Researcher: The binder covers a surface made mostly of loops near the target's N-terminus, plus a short stretch of helix. The target is a Phage-Barnase-EndoU-ColicinE5/D-RelE like nuclease 3 domain-containing protein from Alicyclobacillaceae, and the binder is a nanobody.

Target sequence: MPCKEVFTGHVAIQGEDFRRIQEAADRGQNLWRLSPVRTAQEVGTRHLGFRMNDIYTLVEQYRDADSGLMYAVVRVKHRDCVFLVRLYQPVKQGAGGIWVVQSVVEIT

Starting nanobody: QLQLVESGGGLVQAGGSMRLSCAASRNITNYIMGWHRQAPGKQRELVAKILKAATYYADSVKGRFTISRDNTKNTVYLQMNSLKVEDTAVYYCAAVDPDDDEEYWGQGTQVTVSS

Backbone model:
Amino acid sequence: MPCKEVFTGHVAIQGEDFRRIQEAADRGQNLWRLSPVRTAQEVGTRHLGFRMNDIYTLVEQYRDADSGLMYAVVRVKHRDCVFLVRLYQPVKQGAGGIWVVQSVVEIT
Amino acid sequence: QLQLVESGGGLVQAGGSMRLSCAASRNITNYIMGWHRQAPGKQRELVAKILKAATYYADSVKGRFTISRDNTKNTVYLQMNSLKVEDTAVYYCAAVDPDDDEEYWGQGTQVTVSS
């Protein structure tokens, strides 16, 4: 596959404490975490092999009926490859809740 | 060329622990590093991988195995706890080059879990 440098599959970021991260956002810190697109970009460039100048597009945002959690899907155009990044809100739902990456899949 | 050398394998009793190491010949900060294993008569399978702080584990090892890295030593580790006979395999370290999709593999280290 031509874009093997991108980390795909289920993603867990070591050292993340979702409640502490949410508390920091409640205090006005790291507010990029309140946007699914910004979160996909920041986490993607820091940990997943994406680039800052890749094209990030929100393509879906919904509440999952079974879990009650908010989800978002961000499409990333990286070189000749296209990926879907799935995110969810693990602590608070809605505008004040942090987003975290759940998974990355290639669709090209 | 990136060279990878595994160490730390051997014989261990079921329920025991073991730590594998993979020493890289150069800086691996931006590489996807992974551990794969191959049991007798089975295909090689991905066990765990790491890029920066992002990790993945196969379902069969979740909660028991931990992948980690020390970039100052160019080394990746696999801490294996609560070992089972089913974990018996040759364990291989692998790396994916961030610039060109090339994969590099170590020679493997044998892990044998006795009941």

Modeller: The structures and binding changes are all computed, with nothing measured at the bench. Numbering runs sequentially along each chain and follows no antibody scheme.

Researcher: The first mutant changes binder Thr55 to Val in CDR2. The threonine hydrogen-bonds to the backbone of target Ala12 and rests against Gln14. What happens?

Modeller: The substitution is predicted to be advantageous and enters the parent sequence, the best design so far. Valine keeps the backbone-to-backbone bond and touches both target residues, so nonpolar contact probably outweighs the lost hydroxyl.

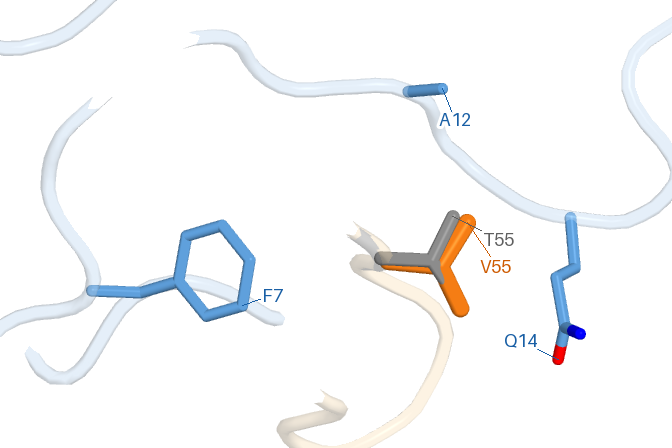
Thr55 to Val, with the old side chain gray, the new one orange, and target Phe7, Ala12 and Gln14 blue. These views use one predicted model apiece and draw its polar contacts as dashes; the discussion ignores those that don't recur across predictions.

Researcher: In CDR3, Asp101 bonds to the backbone of target Lys4 and Glu5, close to the Glu5 carboxylate. What about Asp101 to Ser?

Modeller: That is expected to help, and it carries forward. Serine bonds to the backbone of target Pro2 and Lys4, and to Glu5. A neutral hydroxyl likely replaces charge repulsion with a hydrogen bond.

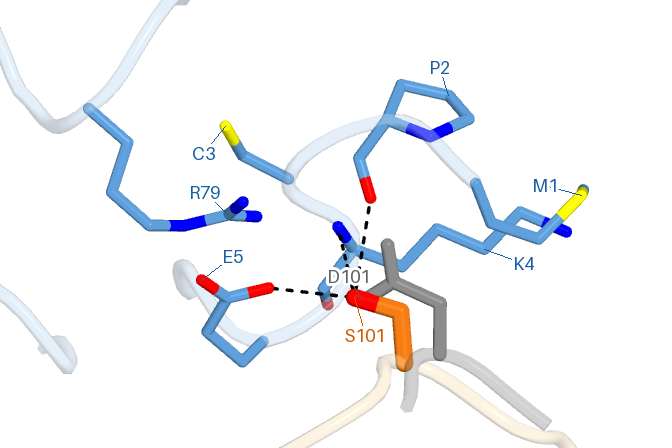
Asp101 to Ser beside target Pro2, Lys4 and Glu5.

Researcher: Binder Ala54 lies against target Phe7 and His47. How does Ala54 to Phe fare?

Modeller: It is predicted to be very damaging, so alanine stays. No reliable binding arrangement emerges; the ring may be too large for the space.

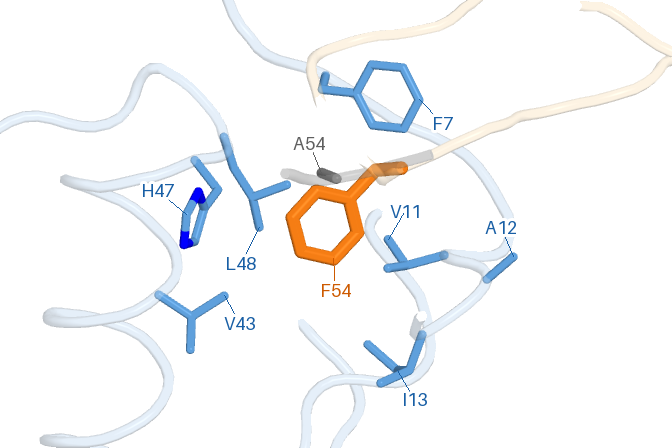
Ala54 to Phe among target Phe7, Ile13 and His47.

Researcher: Binder Glu103 forms a salt bridge with target Lys4. And Glu103 to Leu?

Modeller: It is predicted to be tolerated, though the parent sequence keeps glutamate. Leucine hardly reaches Lys4, and binder Ala54 loses contact with target His47. The salt bridge seems dispensable, perhaps because water competes for both charges.

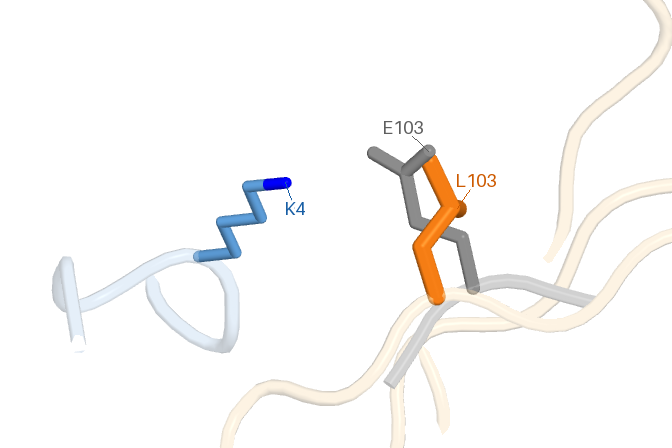
Glu103 to Leu near target Lys4.

Researcher: Suppose Lys52 to Gly comes with Glu103 to Pro. These binder residues touch target His47 and Lys4, respectively.

Modeller: The pair is expected to hurt greatly and is dropped. The binder's placement becomes uncertain. Glycine loosens a backbone and proline constrains it, so either could disturb its loop.

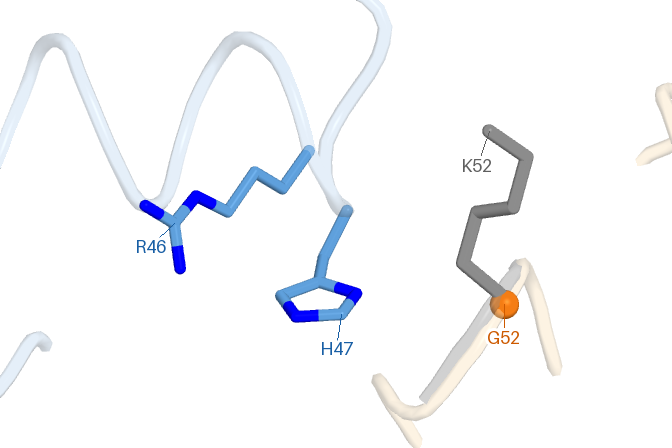
Lys52 to Gly beside target Arg46 and His47.

Researcher: What of Ala54 to Val with Val55 to Tyr? The alanine meets target Phe7 and His47, and the valine meets Ala12 and Gln14.

Modeller: Together they are predicted to be severely damaging, and neither is kept. There is no dependable complex to inspect. Enlarging adjacent residues may crowd CDR2, but their effects cannot be separated.

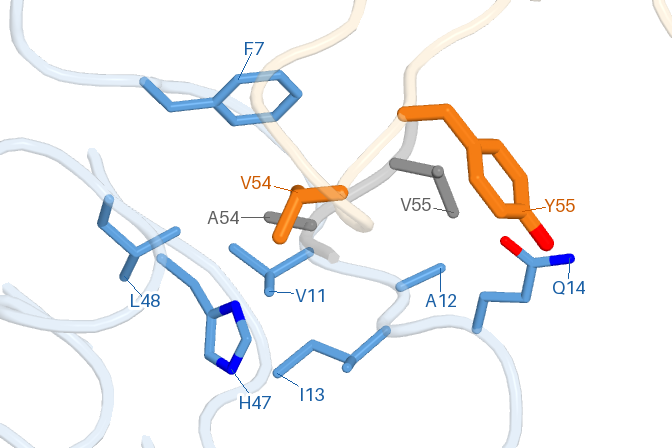
Ala54 to Val and Val55 to Tyr with target Phe7, Ala12, Gln14 and His47.

Researcher: Binder Tyr56 leans on target Phe7 and His10. What does Tyr56 to Phe do?

Modeller: Predicted binding is about unchanged, and tyrosine remains. Phenylalanine touches the same residues, suggesting that the hydroxyl adds little.

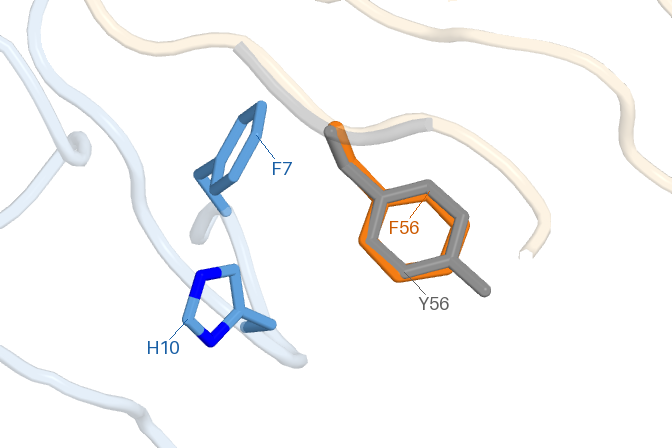
Tyr56 to Phe next to target Phe7 and His10.

Researcher: Another mutant combines Ile32 to Met in CDR1 with Asp100 to Thr in CDR3. The isoleucine contacts target Glu5 and Phe7, while the aspartate only grazes Met1.

Modeller: This combination is expected to help, and both join the parent sequence. Met32 touches target Phe7, and Thr100 has no consistent partner. Elsewhere, binder Val96 gains contact with target Glu5, while target Arg51 gains a hydrogen bond to the backbone of binder Pro98 and a salt bridge with Asp99. Binder Ser101 lets go of target Lys4. CDR3 may settle more favorably, though neither substitution can be credited alone.

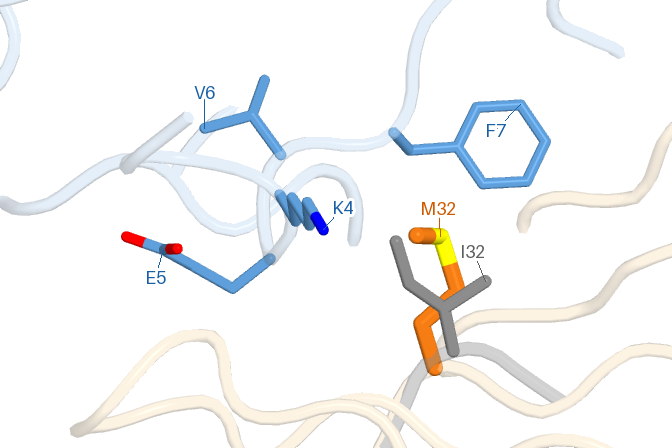
Ile32 to Met near target Glu5 and Phe7.

Researcher: Back at binder Ala54, against target Phe7 and His47, what follows from Ala54 to Trp?

Modeller: It is expected to hurt badly and is left out. Tryptophan reaches further target residues, including Val11, Ile13 and Val43, and nearby binder residues gain contacts too. However, binder Ala53 loses its backbone hydrogen bond and packing with target His47. The bulk probably displaces the loop, at a cost the added contacts do not repay.

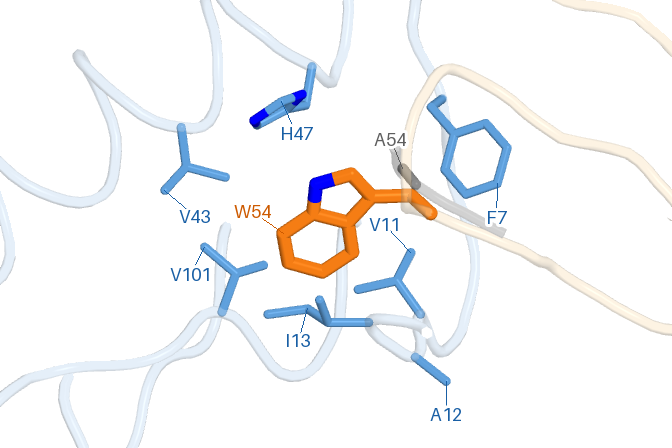
Ala54 to Trp among target Phe7, Val11, Ile13, Val43 and His47.

Researcher: Binder Leu51 touches target Phe7, His47 and Leu48, and binder Tyr56 also meets Phe7. How about Leu51 to Ile with Tyr56 to Trp?

Modeller: That mutant is predicted to be highly damaging, so the parent sequence stands. Both positions keep their partners, Trp56 adds target His10, and binder Met32 adds target Glu5 and Val6. Binder Ala53 stops resting on target His47, but the contacts do not clearly explain so large a drop.

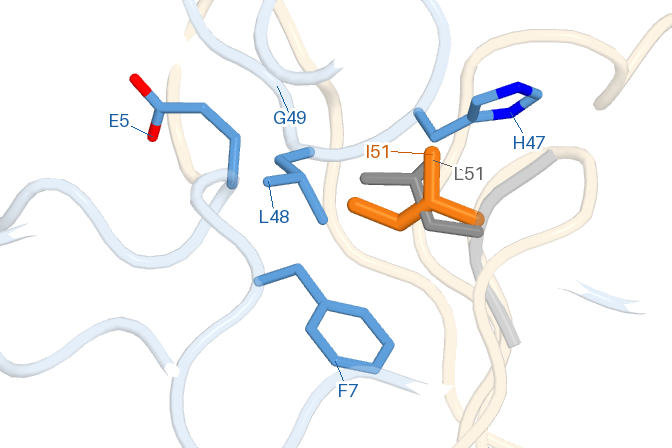
Leu51 to Ile beside target Phe7, His47 and Leu48.

Researcher: And Val55 to Ile, where the binder's valine lies along target Ala12 and Gln14?

Modeller: It is predicted to be tolerated, without displacing valine. Isoleucine retains the backbone bond to Ala12 and the contact with Gln14, which may be enough here.

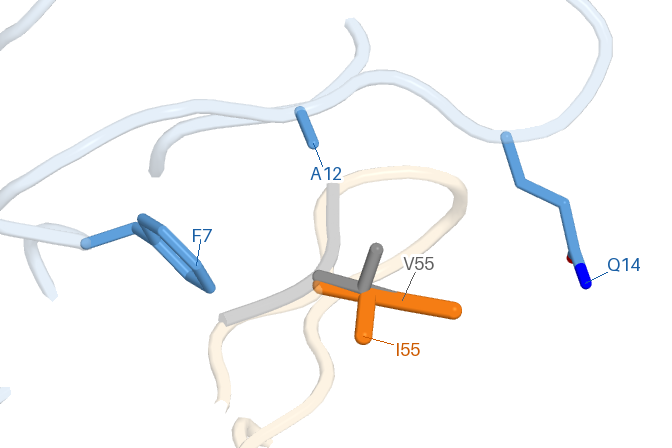
Val55 to Ile alongside target Ala12 and Gln14.

Researcher: Now Leu51 to Ile comes with Asp97 to Arg. The binder's leucine sits against target Phe7, His47 and Leu48, and its aspartate just brushes Glu5.

Modeller: These are expected to hurt substantially, and both are discarded. No convincing complex is predicted. Both mutants carrying Ile51 fare poorly, hinting that its branching fits badly, but each has another substitution that could be responsible.

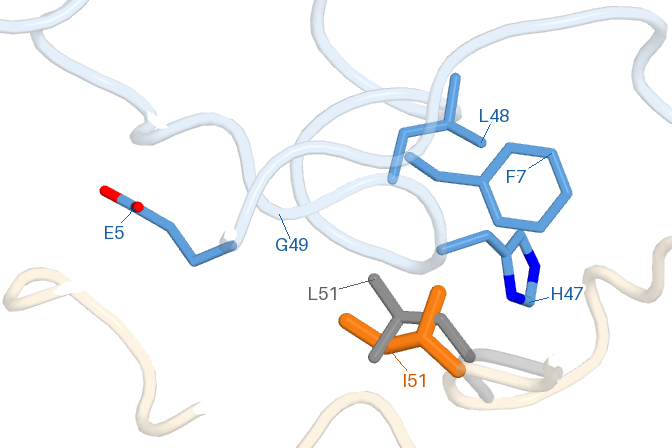
Leu51 to Ile with target Glu5, Phe7, His47 and Leu48.

Researcher: What if that leucine changes differently, Leu51 to Asp, together with Ser101 to His? The serine now bonds to target Glu5, Arg79 and the Cys3 backbone.

Modeller: The result is predicted to be very damaging and is not retained. The binder cannot be placed reliably. Burying a charge beside target Phe7 and Leu48 is probably costly, though histidine may contribute.

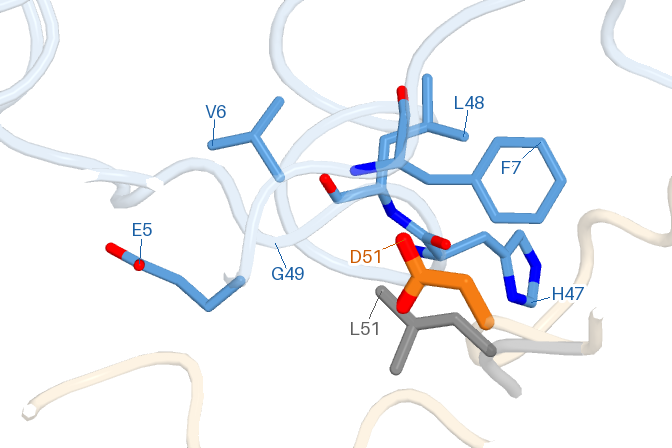
Leu51 to Asp, laid onto the earlier design's pose, near target Phe7, His47 and Leu48.

Researcher: Binder Lys49 lies against target Phe7 and bonds to the Thr8 backbone. What comes of Lys49 to Thr?

Modeller: Lysine stays, because threonine is expected to hurt a great deal. It still touches Phe7 but loses the hydrogen bond, presumably being too short to reach.

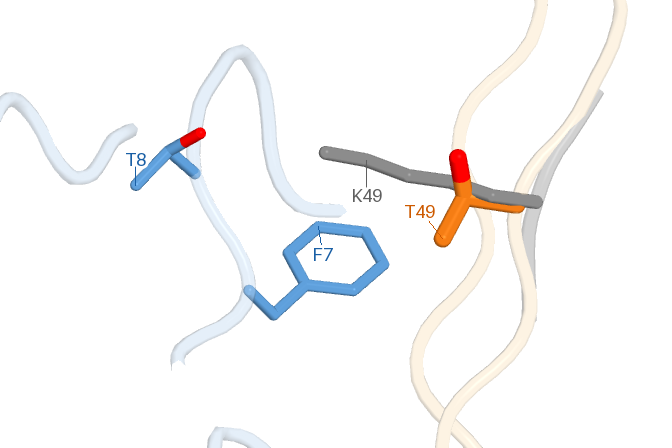
Lys49 to Thr beside target Phe7 and Thr8.

Researcher: Consider Ala54 to Val with Ser101 to Gly. The binder's alanine contacts target Phe7 and His47, and its serine bonds to Cys3, Glu5 and Arg79.

Modeller: This pair is predicted to be strongly damaging and is set aside. Val54 adds nonpolar contacts, but binder Ala53 loses target His47, and binder Val55 stops packing against target Ala12. Gly101 makes only a backbone bond to target Glu5. The loss at Ala53 echoes the Trp54 mutant and suggests crowding, although removing serine could also matter.

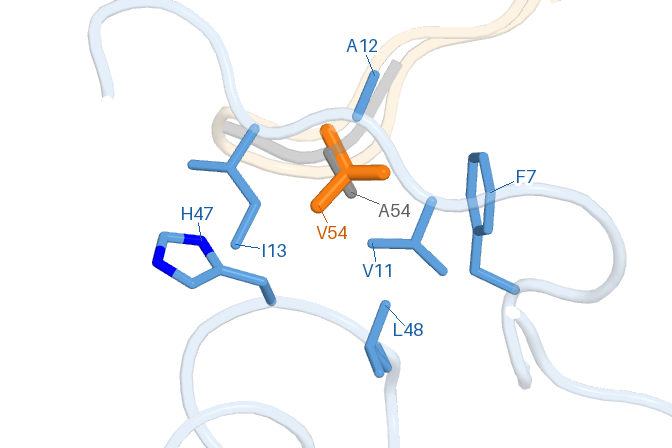
Ala54 to Val among target Phe7, Val11, Ile13 and His47.

Researcher: How do Asp97 to Glu and Ser101 to Tyr fare together? The aspartate scarcely meets target Glu5, and the serine has those same hydrogen bonds.

Modeller: They are expected to hurt, so neither carries forward. Glu97 remains peripheral. Tyr101 rests on target Glu5 and Arg79 and bonds to Arg51 and Arg79, but the Cys3 and Glu5 bonds disappear, as does binder Pro98's bond to target Arg51. The ring may disrupt this polar network.

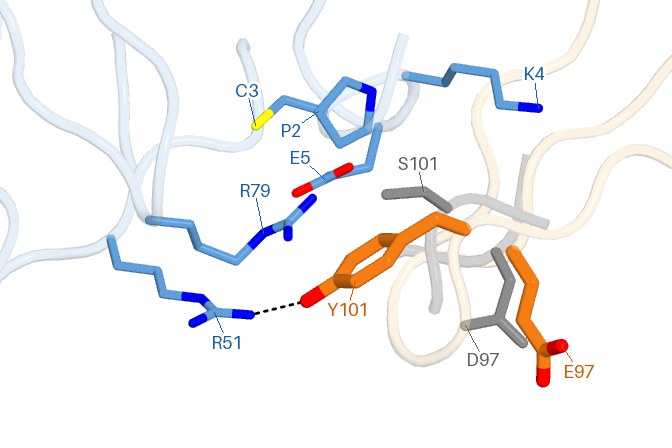
Ser101 to Tyr and Asp97 to Glu near target Cys3, Glu5, Arg51 and Arg79.

Researcher: What about Lys49 to Trp, replacing the binder lysine that meets target Phe7 and the Thr8 backbone?

Modeller: It is predicted to be severely damaging, and lysine is kept. No trustworthy arrangement results. Like threonine, a rigid indole probably cannot reproduce the reach of lysine's flexible chain and terminal amine.

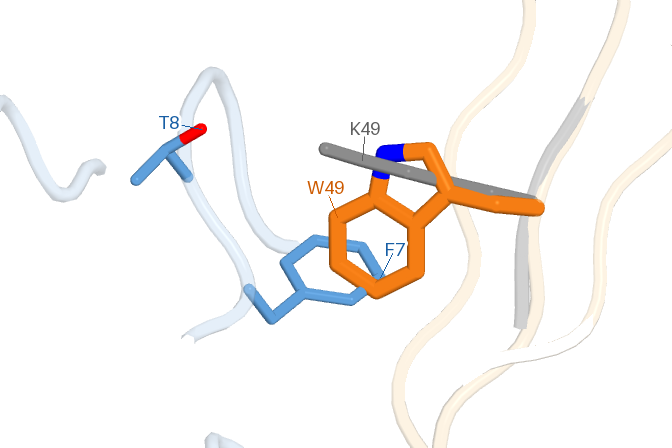
Lys49 to Trp, laid onto the earlier design's pose, beside target Phe7 and Thr8.

Researcher: Which design comes out best overall?

Modeller: The one carrying Thr55 to Val, Asp101 to Ser, Ile32 to Met and Asp100 to Thr. Its predicted binding is far better than the starting nanobody's, and its interface is modelled with confidence.

Final sequence: QLQLVESGGGLVQAGGSMRLSCAASRNITNYMMGWHRQAPGKQRELVAKILKAAVYYADSVKGRFTISRDNTKNTVYLQMNSLKVEDTAVYYCAAVDPDTSEEYWGQGTQVTVSS

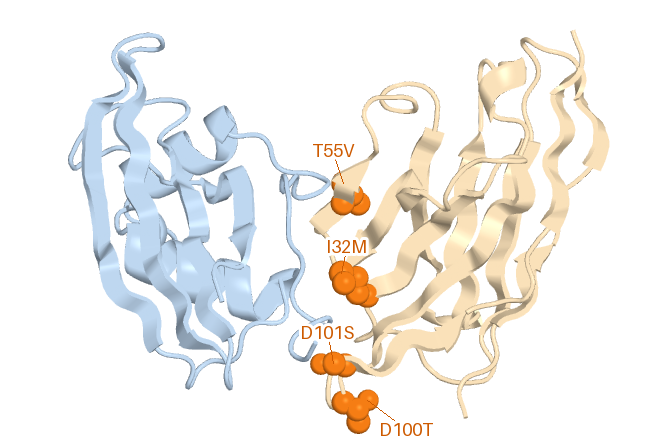
The final complex, with the target pale blue, the binder pale orange, and side chains that differ from the start as orange spheres.

Researcher: So what does this target want from a binder?

Modeller: The predictions favor a closely fitted CDR2 around target Phe7, His47 and Leu48. On the binder, that means Lys49 reaching the target backbone, a small alanine at 54, and probably leucine at 51, although that position never changes alone. Binder residues 53 and 55 supply backbone hydrogen bonds. Valine or isoleucine suits 55, and tyrosine or phenylalanine suits 56.

In CDR3, they favor a small, neutral hydrogen-bonding residue at 101, and Thr100 paired with Met32 in CDR1, while the Glu103 salt bridge appears optional. They argue against bulk at 54, replacing Lys49, and a negative charge at 101 beside target Glu5.